Substitutions in a nanobody designed against a Dothideomycetes cutinase

The target was a cutinase from Dothideomycetes, or possibly one domain of it: MKLSIAATTALASVAAAAPSSLESRQAGGGTCFVFARGSTEPSPIGIIIGPALQRALLSKIPGMKTIPVAYAASIMTNISIQRTDAASIQKGHDAFKQAAGCGIIIAGGYSQGAAVMHNVVPKLDAAIKSKLVGVALFGDTRNKQDSGHIPGFPTGKSKVWCNPSDGVCGGGLNVNGGHLSYSSASINEAATWLANLVKGGVGAGGEEGAAPAAAPKMPKMPKMPKSTAPAAEAAA

The starting nanobody, numbered sequentially rather than by an antibody scheme, was: EVQLVESGGGLVQAGGSLRLFCAASGFTFSDYWMAWLRQAPGKRREWVALINTSGMTEYADSVKDRFTISRDNAKNTVSLQMNSLKPEDTAIYFCARIKEWEIDLWGQGTQVTVSS

Computed backbone of the complex, before any changes:
């Protein structure tokens, strides 16, 4: 009798349902969505992606909480190898720390906000990272540099949506309609993809860790190419 | 030859004004975003202002409302009007060109010194 019940673990699986997954989610305080908006977009989650993605996710994950990355989202901070800066990366870590009590974490980013996720996610505290089941990225400013995924994070847990005409995903500066307008179909596809990961994901149980705050830094200046260093020949 | 040359730096009393200029040559100036950065003694180089190809601007918080970046595409110049100068504004000021989300060309810089 006991043994048969223990065998359900197979179940472990569990309850029905891998109910250990379900119960962990229920006991651990639900699903949290950490989102980083794009440069110049209004807090908390912008206009282009954040609100529509949140609405689509809420229809699939009732009771989901949204935790915005409260970073400055300035244009200047894009102009670096990281495509964001140390202060913005720290704000990403702060947002995931706020999610530490959640049973399951999903995340998203648009434009510079995608670069925030590229820099933060690989360095998350292990307790938080184990709860992060999916990251959806749009108009990703790191897409070219990182070959369409987040380095040091499982490739099945991150996905990039880039409109064919969105030159930002190829490293371009031209912000056009391809960058500024993502279809409801693309956003719903991302919401479905994330919701499926939530259903299949197993929270490690609601353990919370506090990551230490990284020191905020001014945006890193790009290197100065020596061969293009100015000659004193041009008159002002 | 592709270059940026800054001018207009100098010594100024606190509360005063100064205008910096950056002359660009050897490239199609109107196609590029331009910026001013500065480096104070013993500090890292920091952003001051940028201006894109359509004239949209962004400023560091420390200079907002006191500094104005502008560009003249006919003269291939970018300039920085600096008002209400403070001793903290003392730095070497650099003009920069931006390509593909990186600075790919720097000027040599011009010294600004604000005396108290």
């Amino acid at each position: 009798m006991k043994l048969s019940i223990a065998a359900t673990t197979a179940l472990a699986s569990v309850a029905a349902a891998a109910p250990s997954s379900l119960e962990s989610r229920q006991a651990g305080g639900g699903t949290c969505f950490v989102f980083a908006r794009g440069s110049t977009e209004p807090s908390p989650i912008g206009i282009i992606i954040g609100p529509a993605l949140q609405r689509a996710l809420l229809s699939k994950i009732p009771g989901m909480k949204t935790i915005p990355v409260a970073y400055a989202a300035s244009i200047m901070t894009n102009i670096s190898i990281q495509r964001t800066d140390a202060a913005s990366i720290q704000k990403g870590h702060d947002a995931f720390k706020q999610a530490a009590g959640c049973g399951i974490i999903i995340a998203g980013g648009y434009s510079q906000g995608a670069a925030v996720m590229h820099n933060v996610v690989p360095k998350l505290d292990a307790a938080i990272k184990s709860k992060l089941v999916g990251v959806a990225l749009f108009g990703d400013t790191r897409n070219k540099q990182d070959s369409g995924h987040i380095p040091g994070f499982p490739t099945g847990k991150s996905k990039v949506w880039c409109n064919p005409s969105d030159g930002v995903c190829g490293g371009g500066l031209n912000v056009n309609g391809g960058h500024l307008s993502y279809s409801s179909a693309s956003i719903n596809e991302a919401a479905t993809w994330l919701a499926n990961l939530v259903k299949g994901g197993v929270g490690a149980g609601g353990e919370e860790g506090a990551a230490p705050a990284a020191a905020p830094k001014m945006p890193k200046m790009p290197k100065m190419p020596k061969s293009t260093a100015p000659a004193a020949e041009a008159a002002a | 030859e592709v270059q940026l040359v800054e001018s207009g730096g100098g010594l100024v009393q606190a509360g005063g004004s100064l205008r910096l200029f950056c002359a660009a040559s050897g490239f199609t100036f109107s196609d590029y975003w331009m910026a001013w950065l500065r480096q104070a003694p013993g500090k890292r180089r920091e952003w001051v202002a940028l201006i894109n190809t359509s004239g949209m601007t962004e400023y560091a918080d420390s200079v907002k409302d006191r500094f104005t970046i502008s560009r003249d595409n006919a003269k291939n110049t970018v300039s920085l009007q600096m008002n209400s100068l403070k001793p903290e504004d003392t730095a070497i000021y650099f003009c920069a060109r931006i390509k593909e989300w990186e600075i790919d060309l720097w000027g040599q810089g011009t010294q600004v010194t604000v005396s108290s």

All structures and binding outcomes below were computed, and none was measured.

Trial 1. L50->Y with E102->K was predicted to come out far behind the running best, which was the starting design. Binder L50, in CDR2, had packed against target I75 and M76, and E102, in CDR3, had formed a salt bridge with target R83. The variant could not be placed reliably on the target. Tyrosine may have crowded the first site, or lysine may have repelled the arginine, but the trial could not separate these effects.

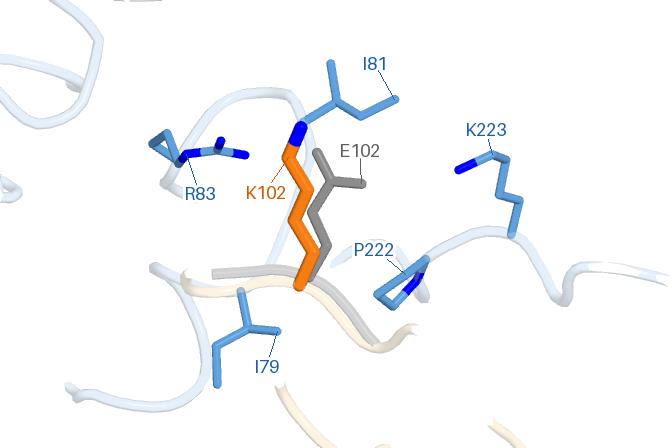
E102->K overlaid on the earlier pose near target I79, I81 and R83, with the old side chain gray, the new one orange and target residues blue. These views use one predicted model apiece and draw its polar contacts as dashes; the text goes by what most predictions agree on, which may be fewer bonds.

Trial 2. According to the model, L50->I had little effect on binding, and it was not kept. Isoleucine still touched target M76 but no longer reached I75, and in the shifted pose binder M56 also lost I75. A similarly sized aliphatic side chain therefore seemed tolerable despite the reduced contact.

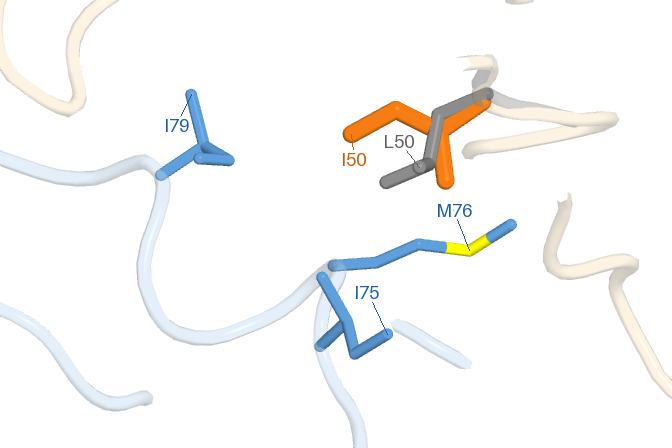
L50->I with target I75, M76 and I79, the old binder overlaid on the new pose.

Trial 3. N52->L gave a binder predicted to be tighter, and it became the running best. Neither side chain at this CDR2 position made a steady target contact. The pose shifted, however, so that binder L50 gained target I79 and binder W101 gained target V168. The benefit may thus have been indirect, arising from better seating of other hydrophobic residues.

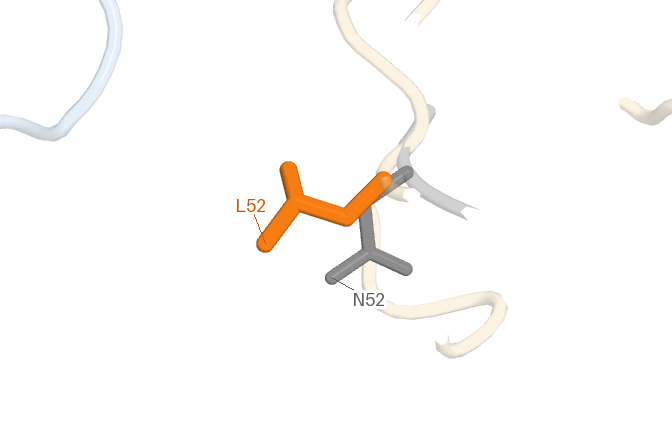
N52->L, with no target residue close enough to be drawn.

Trial 4. The predicted effect of L50->Y with I98->L was much weaker binding. Binder L50 had contacted target I75, M76 and I79, while I98, in CDR3, had lain against target I79 and L173. No dependable pose emerged. Tyrosine was the larger chemical change and had also been present in trial 1, which cast suspicion on it without clearing I98->L.

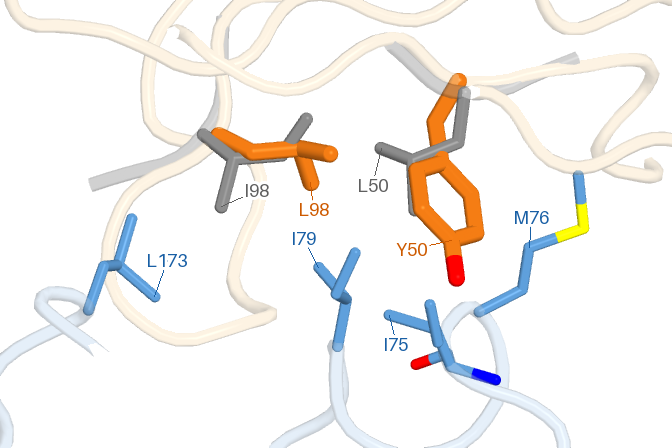
L50->Y and I98->L overlaid on the earlier pose, with target I75, M76, I79 and L173.

Trial 5. K99->R was expected to come out level with the running best, and it was not adopted. Although the pose shifted, both lysine and arginine at this CDR3 position only grazed target L173. Exchanging one long, positive side chain for another apparently mattered little at the edge of the interface.

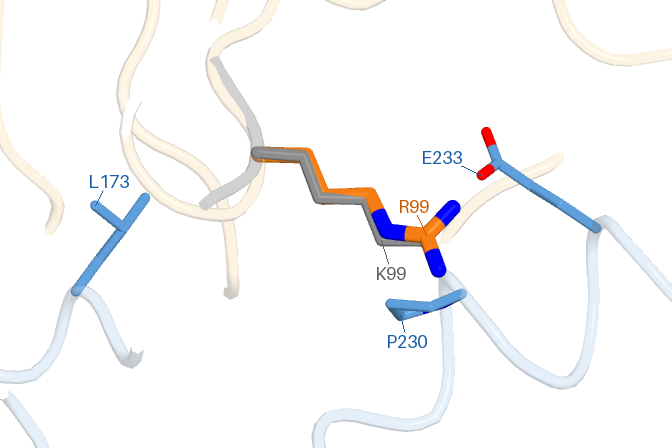
K99->R with target L173, P230 and E233, the old binder overlaid on the new pose.

Trial 6. The model indicated that E58->D diminished binding, so glutamate stayed. Binder E58, in CDR2, had packed against target S74, I75 and M76 and hydrogen-bonded to the backbone of the latter two. Aspartate kept those bonds and the packing on I75 and M76, but lost S74 as the pose moved. Being one methylene shorter, it may have reached the backbone only at the cost of a poorer fit.

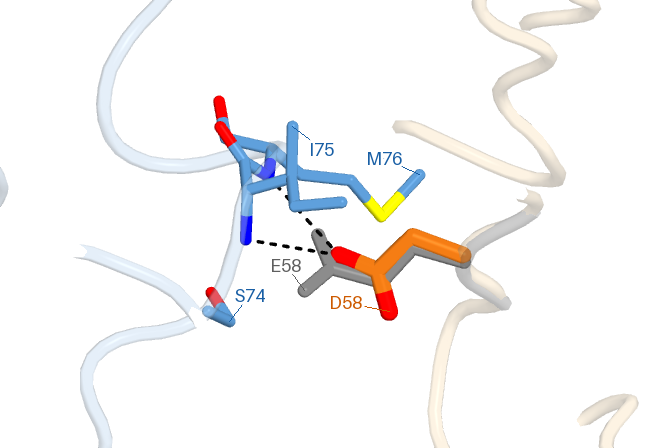
E58->D with target S74, I75 and M76, the old binder overlaid on the new pose.

Trial 7. L50->Y with W101->T gave a binder modelled as far looser than the running best, with no trustworthy pose. Binder W101, in CDR3, had covered target N78, R83, V168, G171, G172 and L173, and had hydrogen-bonded to the backbones of S80 and G172. Threonine was probably too small to replace that surface, but the accompanying tyrosine at position 50 obscured its contribution.

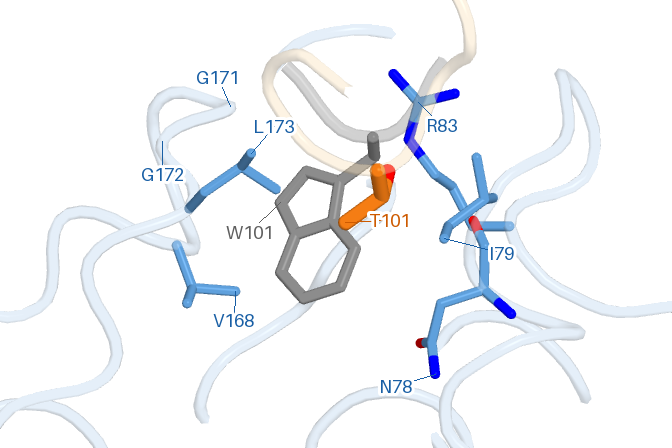
W101->T overlaid on the earlier pose, with target N78, R83, V168, G171, G172 and L173.

Trial 8. The computed effect of L50->Y alone was much weaker binding, again without a reliable pose. Leucine had fitted against target I75, M76 and I79, where a bulky ring with a polar hydroxyl presumably could not be accommodated. This substitution could by itself account for trials 1, 4 and 7, which therefore said little about their other substitutions.

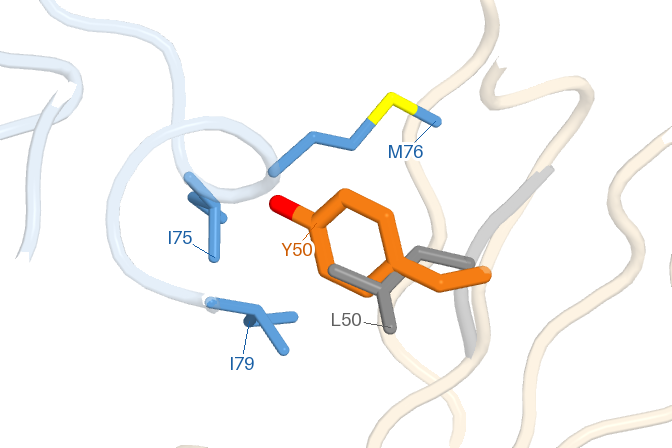
L50->Y overlaid on the earlier pose, with target I75, M76 and I79.

Trial 9. I98->V with W101->F was predicted to come out ahead of the running best, and both were carried forward alongside N52->L. Valine retained the contacts with target I79 and L173. Phenylalanine kept target N78, R83, V168, G171 and L173 and the backbone-to-backbone bond with S80, but gave up both the packing and the hydrogen bond at G172. The two smaller side chains may have let CDR3 settle better in the shifted pose. The contacts did not themselves explain the gain, and neither substitution could be credited alone.

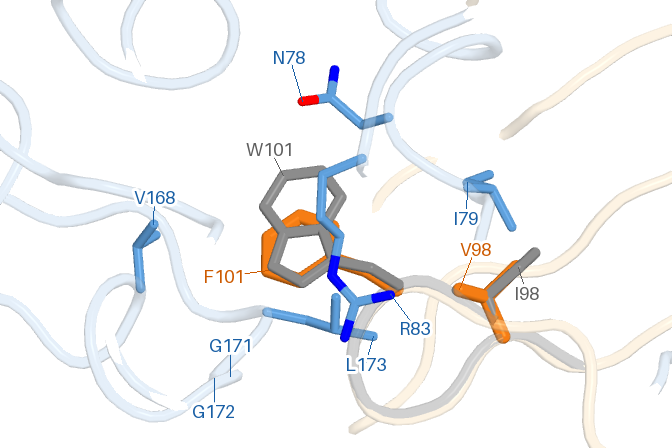
I98->V and W101->F with target N78, I79, R83, V168 and L173, the old binder overlaid on the new pose.

Trial 10. By the model's account, T53->Y with D104->V greatly diminished binding, and both were dropped. In CDR2, threonine had only brushed target L173, whereas tyrosine packed against L173 and N174 and hydrogen-bonded to N174. Position 104, in CDR3, had no steady target contact before or after. The pose shifted and binder V98 lost target L173. The tyrosine may have displaced CDR3, or losing the aspartate may have altered that loop; in either case, the added contacts did not compensate.

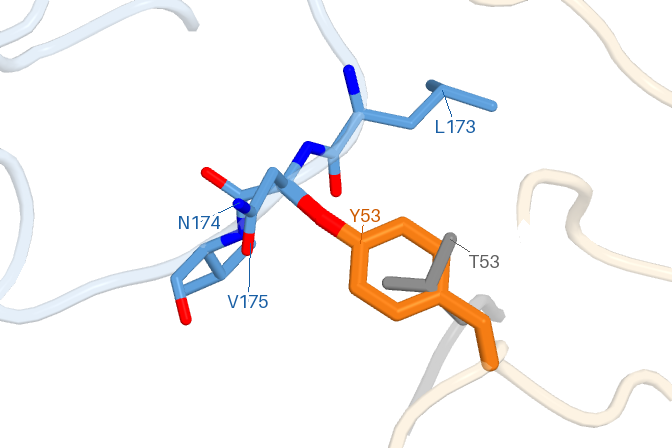
T53->Y with target L173, N174 and V175.

Trial 11. E58->R gave a binder predicted to be far looser than the running best, and its position on the target was uncertain. Glutamate's carboxylate had been well suited to accepting hydrogen bonds from the backbone NH groups of target I75 and M76. Arginine, a longer, positively charged donor, probably could not take over that role.

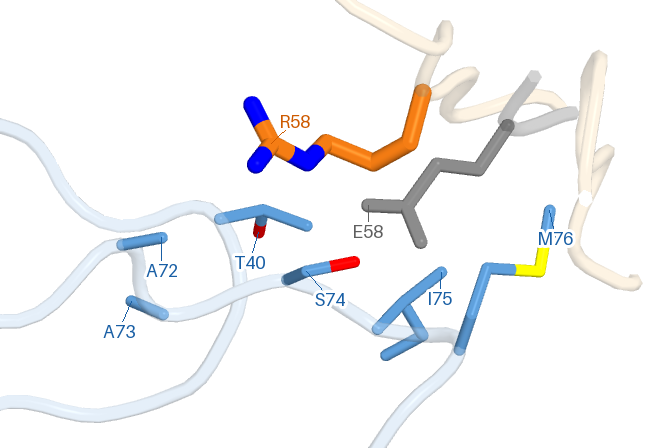
E58->R with target T40, A72, A73, S74, I75 and M76.

Trial 12. The expected effect of F101->T was much weaker binding. Threonine preserved the backbone bond with target S80 and packed against S80, I81 and R83, but lost N78, V168, G171 and L173. As the pose moved, binder V98 lost target L173, and the salt bridges from binder E100 to target K144 and from binder E102 to target R83 disappeared. New hydrogen bonds from binder W33 and T53 to target N174 did not make up for this. An aromatic ring, whether tryptophan or phenylalanine, thus appeared to anchor CDR3.

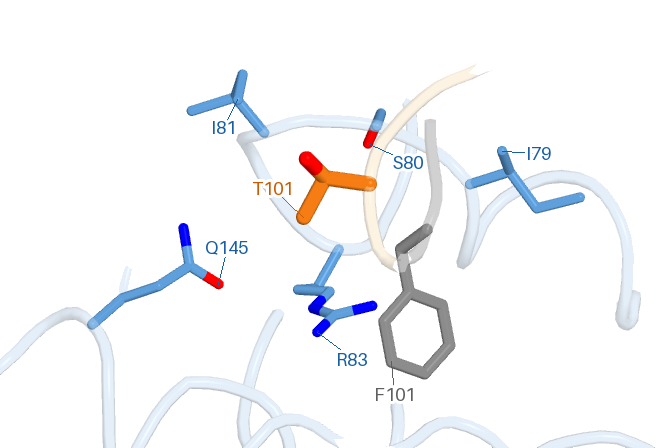
F101->T with target I79, S80, I81 and R83, the old binder overlaid on the new pose.

Trial 13. Y59->I was predicted to come out about even with the running best, and tyrosine was retained. Both side chains at this CDR2 position made only marginal contact with target M76, which suggested that the ring contributed little to the interface.

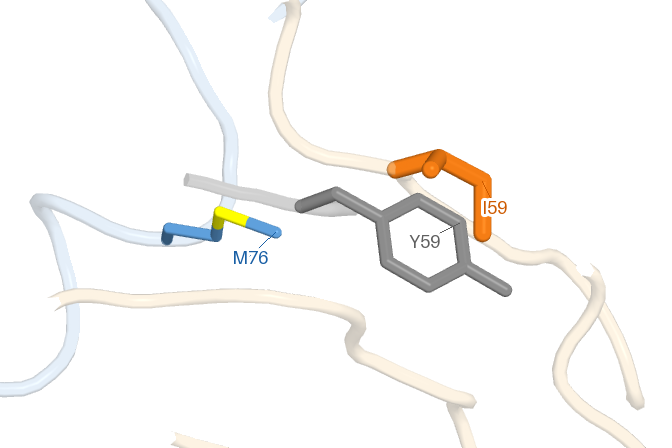
Y59->I with target M76.

Trial 14. The model suggested that L50->V with E58->K sharply diminished binding, and it yielded no dependable pose. Valine offered less reach toward target I75, M76 and I79, while lysine removed the acceptor for the target's I75 and M76 backbone. The result resembled that of E58->R, making lysine a plausible cause, although valine was never tried alone.

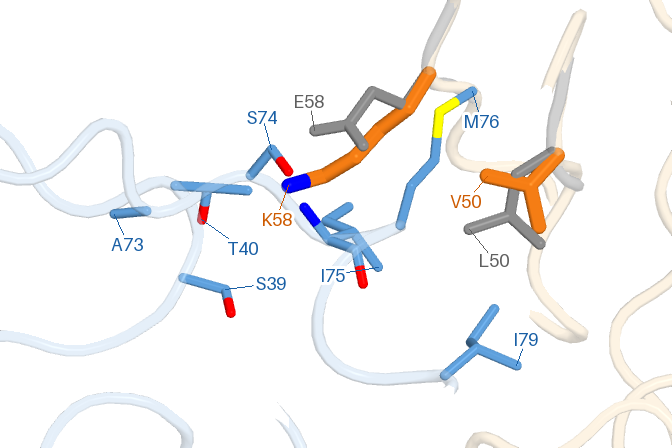
L50->V and E58->K overlaid on the earlier pose, with target S74, I75, M76 and I79.

The best design overall came from trial 9 and carried N52->L, I98->V and W101->F. It was predicted to bind far better than the starting design, with a confidently modelled interface: EVQLVESGGGLVQAGGSLRLFCAASGFTFSDYWMAWLRQAPGKRREWVALILTSGMTEYADSVKDRFTISRDNAKNTVSLQMNSLKPEDTAIYFCARVKEFEIDLWGQGTQVTVSS

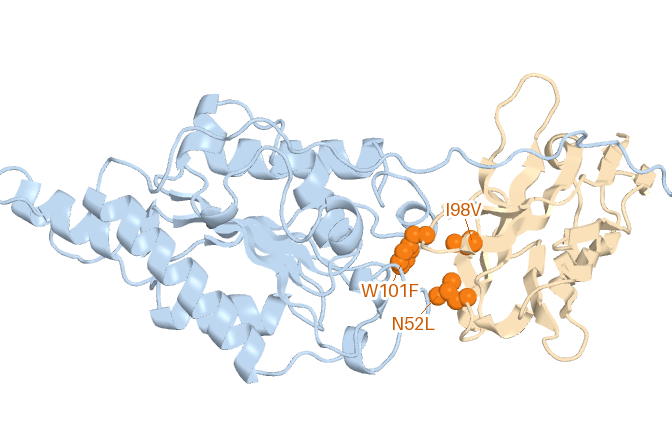
The final complex, with the target pale blue, the binder pale orange and the side chains that differ from the start as orange spheres.

The predictions favored hydrophobic cover for target I75, M76 and I79, supplied by binder W33, W47, L50, L52 and M56. Position 50 suited a medium-sized aliphatic residue, either leucine or isoleucine. Leucine was preferred to asparagine at 52 and touched target I75 in the final model. Position 58 favored glutamate, which could both accept bonds from the target's I75 and M76 backbone and reach S74.

In CDR3, the predictions favored an aromatic residue at 101 against target N78, R83, V168, G171 and L173. The best pairing tried was phenylalanine there with valine at 98, which shared target I79 and L173 with binder W33. Acidic residues at 100 and 102 complemented target K144 and R83, although neither was varied alone. Positions 59 and 99 tolerated the single alternative tried at each. The changes to avoid were tyrosine at 50, a shorter or positive side chain at 58, threonine at 101, and the combination of T53->Y with D104->V.